# Designing a minibinder against holo-[acyl-carrier-protein] synthase

The target, holo-[acyl-carrier-protein] synthase from Leifsonia xyli subsp. xyli: MIAGIGVDVVDLARFGRSLARTPALRDRLFTEAERGLPVHSLAARFAAKEALIKALGGSEGVRWHDLEIVSDEERNPAFVLRNVVERQALERGIAHIHVSMSHDAGIATAFVVLERDS

The starting binder, 76 residues long: SDEEEELRRLVERALEEEAEQIAEEFSWLPGRYREKIKKELRKQKKAVRRKKPKSLRELLKIAVKELINFVLGLFS

Structure prediction before any mutation:
Amino acid sequence: MIAGIGVDVVDLARFGRSLARTPALRDRLFTEAERGLPVHSLAARFAAKEALIKALGGSEGVRWHDLEIVSDEERNPAFVLRNVVERQALERGIAHIHVSMSHDAGIATAFVVLERDS
Amino acid sequence: SDEEEELRRLVERALEEEAEQIAEEFSWLPGRYREKIKKELRKQKKAVRRKKPKSLRELLKIAVKELINFVLGLFS
């Protein structure tokens, strides 16, 4: 049963200029495991994290490093949640988090669907 | 003095122009962050008015640096 949906879009050129102007931003938004990725991949991950926050209905107490996107064995994206956001998902009975990311036409986009078993 | 007041106006204008560039560069941020950045810009303009100018470029550098540090502090 769908428990939440979120979408977000990030301008690739503006995102890239922000990282170039303020290199420390990369460290603030992304985990150590994520930081080495190309700019378009980082933009997609920011969009995915924001889409998840929207799907959860808010960002109270959520930290950006508590949201990590990894590749599974089949190279599909998946969330790893920690701390406050992990507990919020458990309290809402979230059983599955689906994420899809894409970049094209100068933007990165991500779509998140939260699913509970009942 | 008239010279001091003119220098303050030039610094305020330059700060506004830099802040507009920063706002454009960070326009991909959600609205909640953009509103906080706008509030911080108003604070920096007020702080520039209170300082004795040493040079236009020095005052501008300080204000821009503080704005960038504020943006970084939004993400923990």
């Amino acid at each position: 049963m769908i428990a939440g949906i979120g979408v977000d879009v990030v301008d690739l050129a503006r995102f890239g200029r922000s990282l170039a102007r303020t290199p420390a931003l990369r460290d603030r938004l992304f985990t150590e495991a994520e930081r080495g990725l190309p700019v378009h991949s980082l933009a997609a991950r920011f969009a995915a994290k924001e889409a998840l926050i929207k799907a959860l209905g808010g960002s109270e107490g959520v930290r950006w490093h508590d949201l990590e996107i990894v590749s599974d064995e089949e190279r599909n994206p998946a969330f790893v949640l920690r701390n406050v956001v992990e507990r919020q998902a458990l309290e809402r009975g979230i059983a599955h988090i689906h994420v899809s990311m894409s970049h094209d036409a100068g933007i990165a986009t991500a779509f998140v669907v939260l699913e509970r078993d009942s | 003095s008239d010279e001091e007041e003119e220098l303050r106006r030039l610094v305020e204008r330059a700060l506004e122009e830099e802040a507009e560039q920063i706002a454009e560069e960070f326009s991909w941020l959600p609205g909640r962050y953009r509103e906080k950045i706008k509030k911080e810009l108003r604070k920096q303009k007020k702080a520039v008015r209170r300082k004795k100018p040493k040079s236009l470029r020095e005052l501008l550098k300080i204000a821009v640096k503080e704005l960038i540090n504020f943006v970084l502090g939004l993400f923990s």

The site is mostly helical. It mixes charged target residues, including Arg14, Arg17, Arg21, Arg28 and Glu50, with nonpolar ones such as Val10, Phe15, Leu25, Leu29, Phe46 and Trp64. The binder meets it with three helices, the loop after the first helix and a short tail.

All structures and outcomes here are computed, so each statement about binding is a prediction, not a measurement. Each variant is made from and compared with the reference, meaning the best design so far.

## The arginine patch and the aromatic side chains

How does binding shift, if at all, with Glu25Asp?

It is predicted to shift upward. Glu25, in the binder's first helix, has a salt bridge to target Arg21 and a backbone hydrogen bond to target Ser18. Aspartate gives up that hydrogen bond but pairs with target Arg17 as well as Arg21, perhaps because its shorter side chain holds the charge between them. This variant becomes the reference.

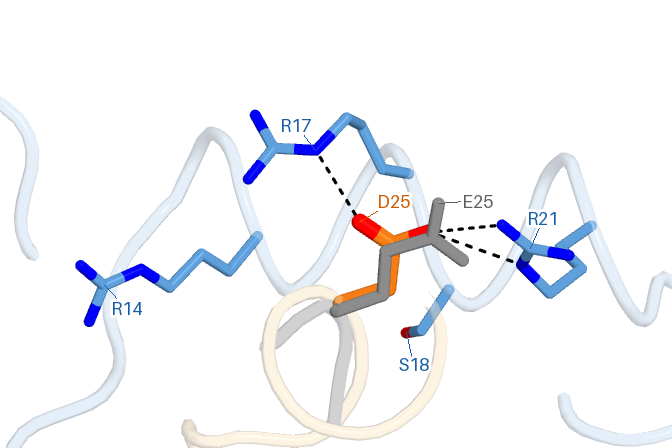
Glu25Asp, with the old side chain in gray, the new one in orange, and target Arg14, Arg17, Ser18 and Arg21 in blue. These views use one predicted model apiece and draw its polar contacts as dashes; the text counts only contacts that most of the models share.

What does Trp28Lys do to binding?

It greatly weakens predicted binding and is set aside. From the binder's loop, Trp28 lies against target Val10, Arg14, Phe15, Ser18 and Phe46, and hydrogen-bonds to that serine. With lysine, the binder cannot be placed reliably. A thin cationic chain is probably a poor substitute for a broad ring among nonpolar residues and an arginine.

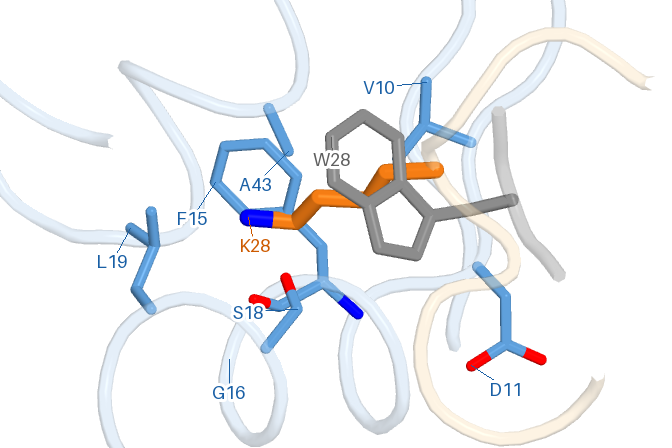
Trp28Lys laid onto the reference pose, near target Val10, Phe15 and Ser18.

Would I regret ordering Tyr33Thr?

Probably, since predicted binding gets much worse. Tyr33, in the binder's second helix, rests against target Trp64 and hydrogen-bonds to it. The threonine variant finds no settled position. Threonine keeps a hydroxyl but is likely too short to reach the same partner.

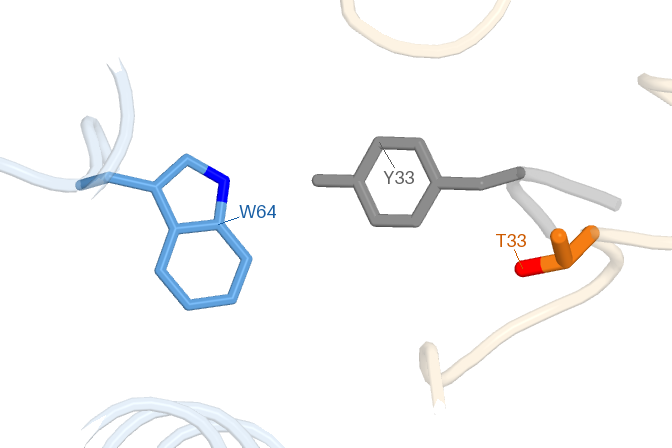
Tyr33Thr laid onto the reference pose, beside target Trp64.

Which way, if any, does Phe75Ser move binding?

The prediction moves sharply downward. Phe75, in the binder's tail, nestles against target Leu25, Leu29 and Trp64, with a backbone hydrogen bond to target Arg28. Serine leaves the docking uncertain, presumably because a small polar group cannot cover that hydrophobic patch.

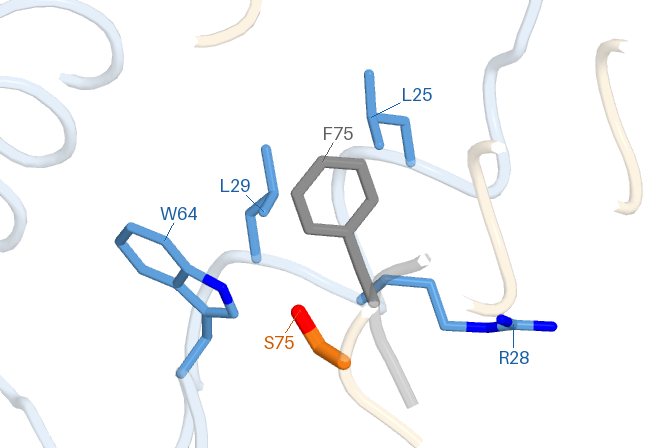
Phe75Ser laid onto the reference pose, with target Leu25, Arg28, Leu29 and Trp64.

What do Asp25Tyr and Trp28Leu together do to binding?

They severely weaken modelled binding, and no dependable complex emerges. The binder gives up both the charge that pairs with target Arg17 and Arg21 and the ring that meets target Phe15 and its neighbours. Either loss could matter, and this variant cannot separate them.

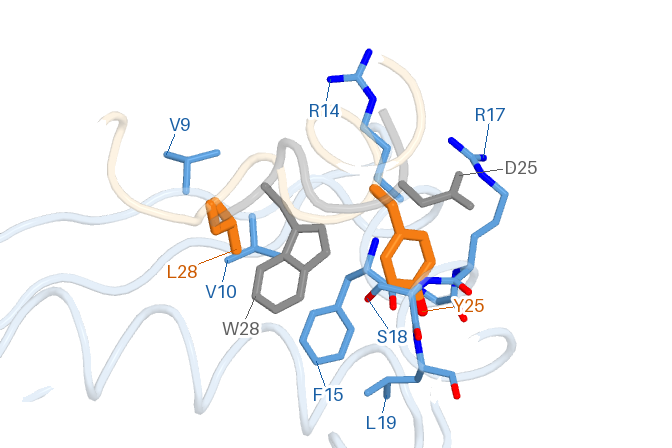
Asp25Tyr and Trp28Leu laid onto the reference pose, near target Val10, Arg14, Phe15, Arg17 and Ser18.

## The faces of the first and second helices

Is Ile22Asp a mutation I'd regret?

Most likely, as computed binding is far poorer. Ile22, in the binder's first helix, leans on target Arg21, while the aspartate variant has no clear placement. An acid beside an arginine may look attractive, but this position seems to need nonpolar contact, perhaps with the arginine's carbon chain.

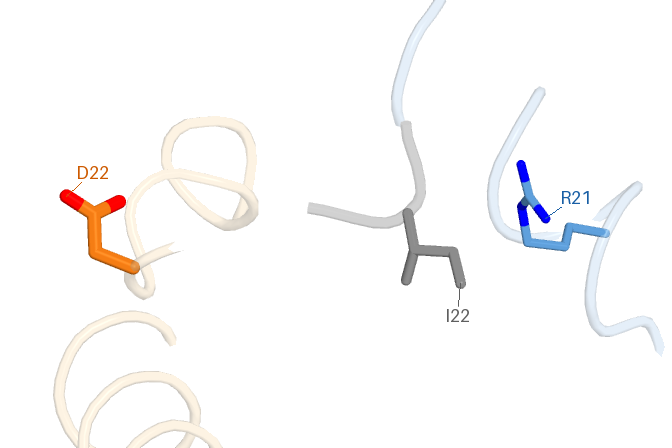
Ile22Asp laid onto the reference pose, beside target Arg21.

Does binding shift with Phe26Gly?

It is predicted to fall steeply. Binder Phe26 sits against target Ser18 and Leu25, and with glycine the complex becomes ill defined. Removing the ring probably leaves a gap, and glycine may also loosen the first helix.

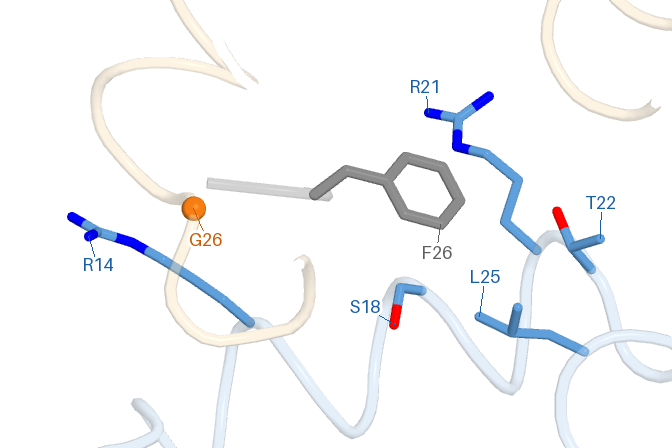
Phe26Gly laid onto the reference pose, near target Ser18, Arg21, Thr22 and Leu25.

What happens to binding with Asp25Glu plus Phe26Tyr?

Predicted binding weakens greatly. The arrangement is too uncertain to show what becomes of the salt bridges to target Arg17 and Arg21 or the ring's contacts with target Ser18 and Leu25. Because binder Glu25 makes defined contacts in the starting design, suspicion falls more on the tyrosine's added hydroxyl.

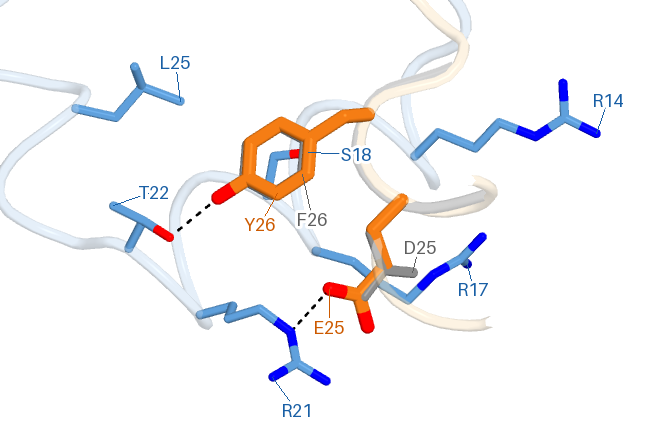
Asp25Glu and Phe26Tyr, with target Arg17, Ser18, Arg21 and Leu25.

Would I be sorry to have ordered Arg32Lys?

Probably, because modelled binding gets worse. Lysine keeps the salt bridge from the binder's second helix to target Glu50. Next door, however, binder Tyr33 loses both its hydrogen bond and its packing with target Trp64, and bonds to that glutamate instead. The cost of this conservative swap may therefore come through a neighbour.

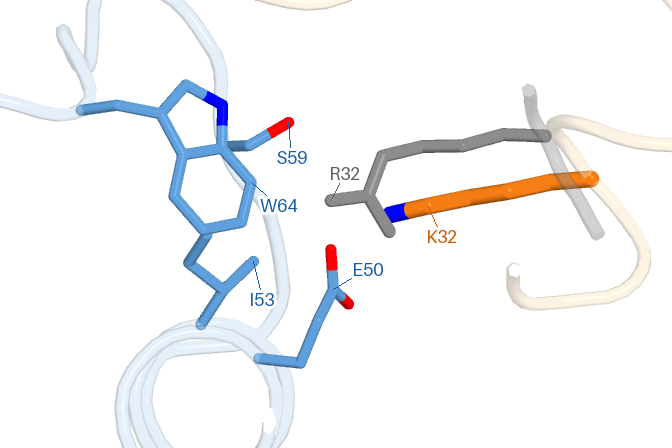
Arg32Lys, with target Glu50, Ile53, Ser59 and Trp64.

How does binding respond to Asp25Gln?

It drops a long way in the prediction, and the binder has no trustworthy position. Glutamine can form hydrogen bonds but lacks the charge that pairs aspartate with target Arg17 and Arg21, suggesting that polarity alone is insufficient.

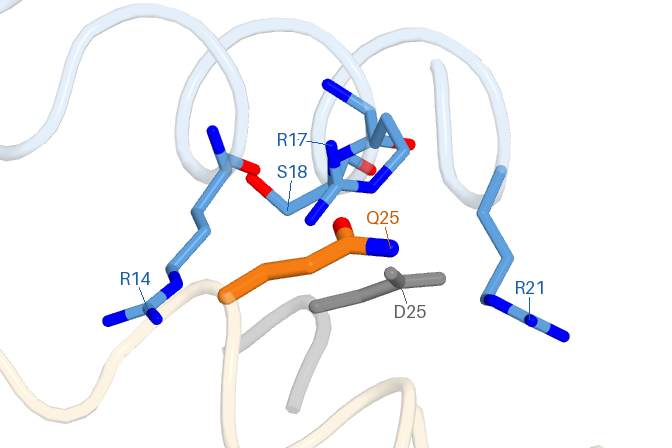
Asp25Gln laid onto the reference pose, near target Arg14, Arg17, Ser18 and Arg21.

What does Phe26Lys do to binding?

It sharply weakens computed binding. The ring's contacts with target Ser18 and Leu25 give way to an unresolved interface. Lysine would bring positive charge to a partly nonpolar spot flanked by target arginines, which is plausibly unfavorable.

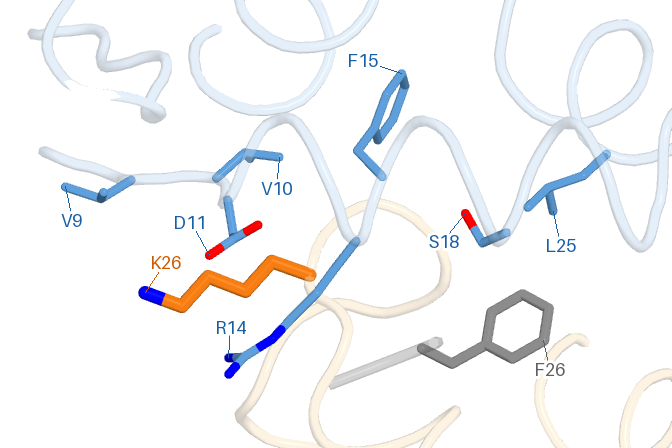
Phe26Lys laid onto the reference pose, near target Arg14, Phe15, Ser18 and Leu25.

## Around target Arg21 and along the hydrophobic surface

Would I regret combining Trp28Arg with Ile68Phe?

Very likely, since predicted binding is far worse and no convincing fit appears. In the reference, binder Trp28 covers the area around target Phe15, while Ile68 in the third helix touches target Arg21 and Thr22. The result echoes Trp28Lys, but crowding by the new phenylalanine could also contribute.

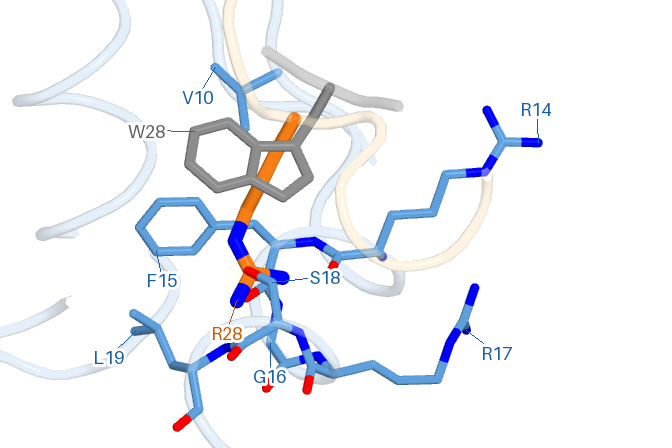
Trp28Arg laid onto the reference pose, near target Val10, Arg14, Phe15 and Ser18.

Where does binding go with Asp25Thr?

It is predicted to go far down. The salt bridges to target Arg17 and Arg21 are no longer possible, and the binder's placement is doubtful. As with glutamine, lost charge is the simplest explanation, though threonine also tends to suit helices poorly.

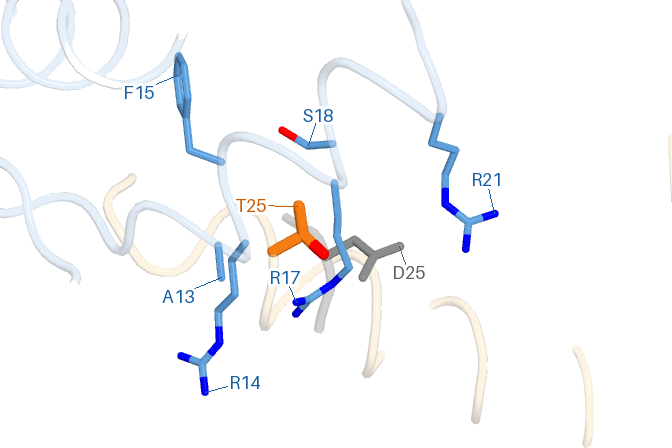
Asp25Thr laid onto the reference pose, near target Arg14, Arg17, Ser18 and Arg21.

What effect does Ile68Leu have on binding?

It strengthens predicted binding. Isoleucine touches target Arg21 and Thr22, whereas leucine keeps only the arginine, so the contacts do not explain the gain. Leucine may simply sit more comfortably in the third helix. The reference now carries Glu25Asp and Ile68Leu.

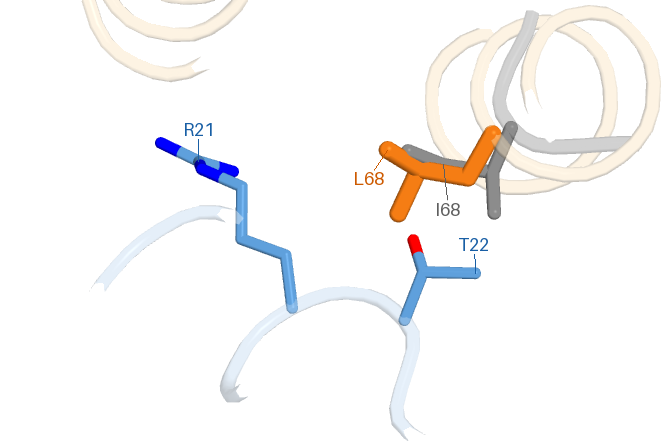
Ile68Leu, with target Arg21 and Thr22.

Is Phe26Tyr with Arg42Lys an order I'd regret?

Probably, as modelled binding is much worse and the complex loses definition. In this reference, binder Phe26 rests on target Ser18, while Arg42 in the second helix has no lasting contact with the target. The tyrosine is again the likelier cause, perhaps through an awkwardly buried hydroxyl, although Arg42Lys cannot be excluded.

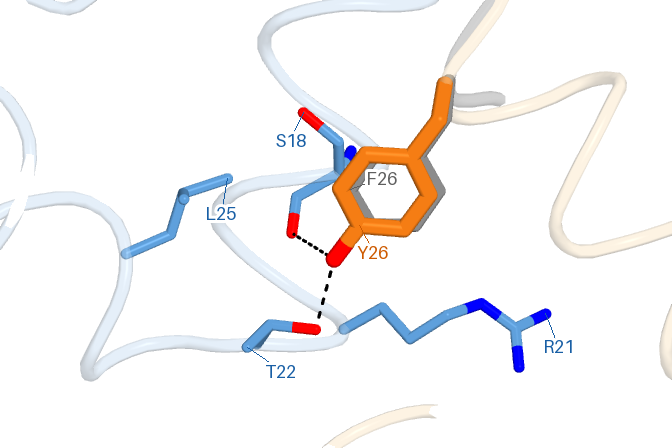
Phe26Tyr, with target Ser18, Arg21, Thr22 and Leu25.

How does binding shift, if at all, with Gln21Glu and Leu67Ile?

It shifts upward in the prediction. Gln21, in the binder's first helix, only grazes target Arg17 and Arg21, whereas glutamate forms a salt bridge with target Arg21. Position 67, in the third helix, makes no consistent target contact before or after. The new charge pair is a plausible cause, but neither mutation is tested alone. Both join the reference.

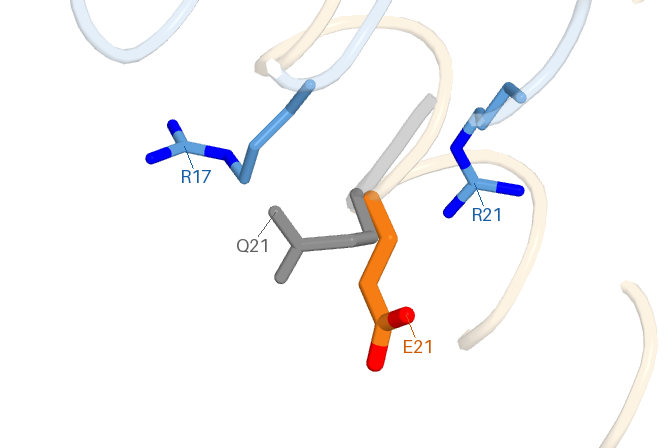
Gln21Glu, with target Arg17 and Arg21.

What does Phe75Trp do to binding?

It greatly weakens computed binding. Tryptophan still meets target Leu25, Leu29 and Trp64, but the backbone hydrogen bond to target Arg28 disappears. Binder Tyr33 also loses its packing and hydrogen bond with target Trp64. The larger ring seems to fit only by disturbing its surroundings.

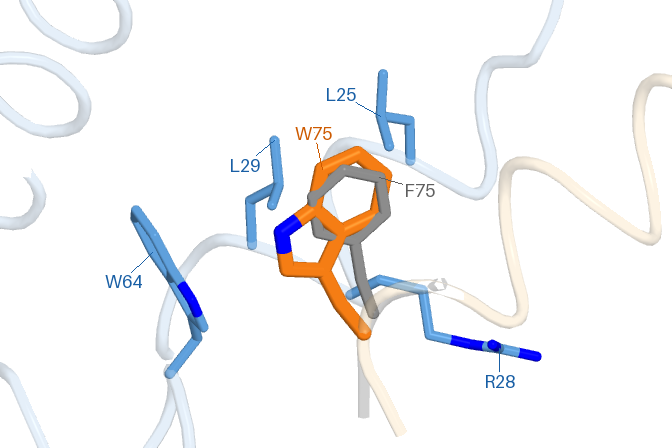
Phe75Trp, with target Leu25, Arg28, Leu29 and Trp64.

Would I regret ordering Tyr33Gly together with Leu68His?

Probably, because predicted binding is far poorer, with no reliable docking. Glycine removes the side chain that engages target Trp64, and histidine puts a more polar ring where leucine meets target Arg21. Given Tyr33Thr, losing the tyrosine could be enough, but the histidine's share is unknown.

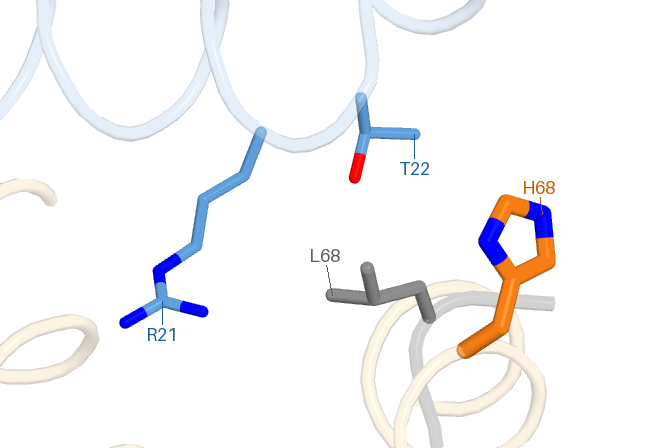
Leu68His laid onto the reference pose, beside target Arg21 and Thr22.

## The whole interface

The best design overall carries Gln21Glu, Glu25Asp, Leu67Ile and Ile68Leu. It is predicted to bind far better than the starting binder, and its interface is modelled with confidence.

Its sequence: SDEEEELRRLVERALEEEAEEIAEDFSWLPGRYREKIKKELRKQKKAVRRKKPKSLRELLKIAVKEILNFVLGLFS

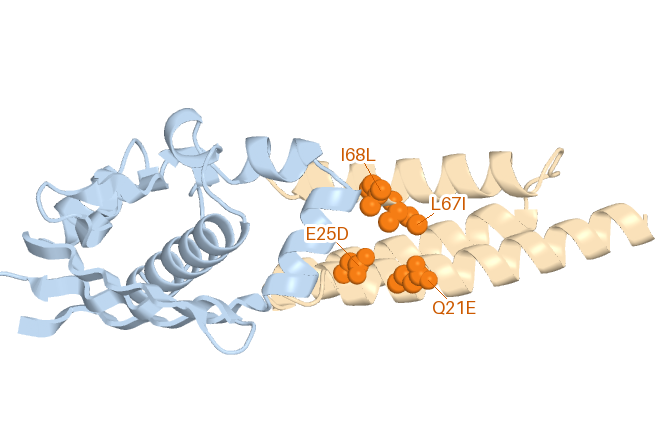
The whole final complex, with the target in pale blue, the binder in pale orange and the side chains that differ from the start as orange spheres.

The predictions favor an acidic first helix facing the target's arginines. Binder Glu18 and Glu21 pair with target Arg21, binder Glu24 with target Arg14, and binder Asp25 with target Arg17 and Arg21. At binder position 25, aspartate does better than glutamate, while neutral glutamine and threonine fare badly. Nonpolar contact with target Arg21 is favored too, from isoleucine rather than aspartate at binder position 22 and from leucine rather than isoleucine at 68.

They also favor keeping the binder's aromatic residues: Trp28 against target Val10, Phe15 and Phe46, Phe26 against target Ser18, Tyr33 against target Trp64, and Phe75 against target Leu25, Leu29 and Trp64. Arginine is preferred to lysine at binder position 32, opposite target Glu50. The changes to avoid, on these predictions, are shrinking those rings or replacing them with positive charge, removing the acid at binder position 25, and enlarging the phenylalanines, as in Phe75Trp and probably Phe26Tyr.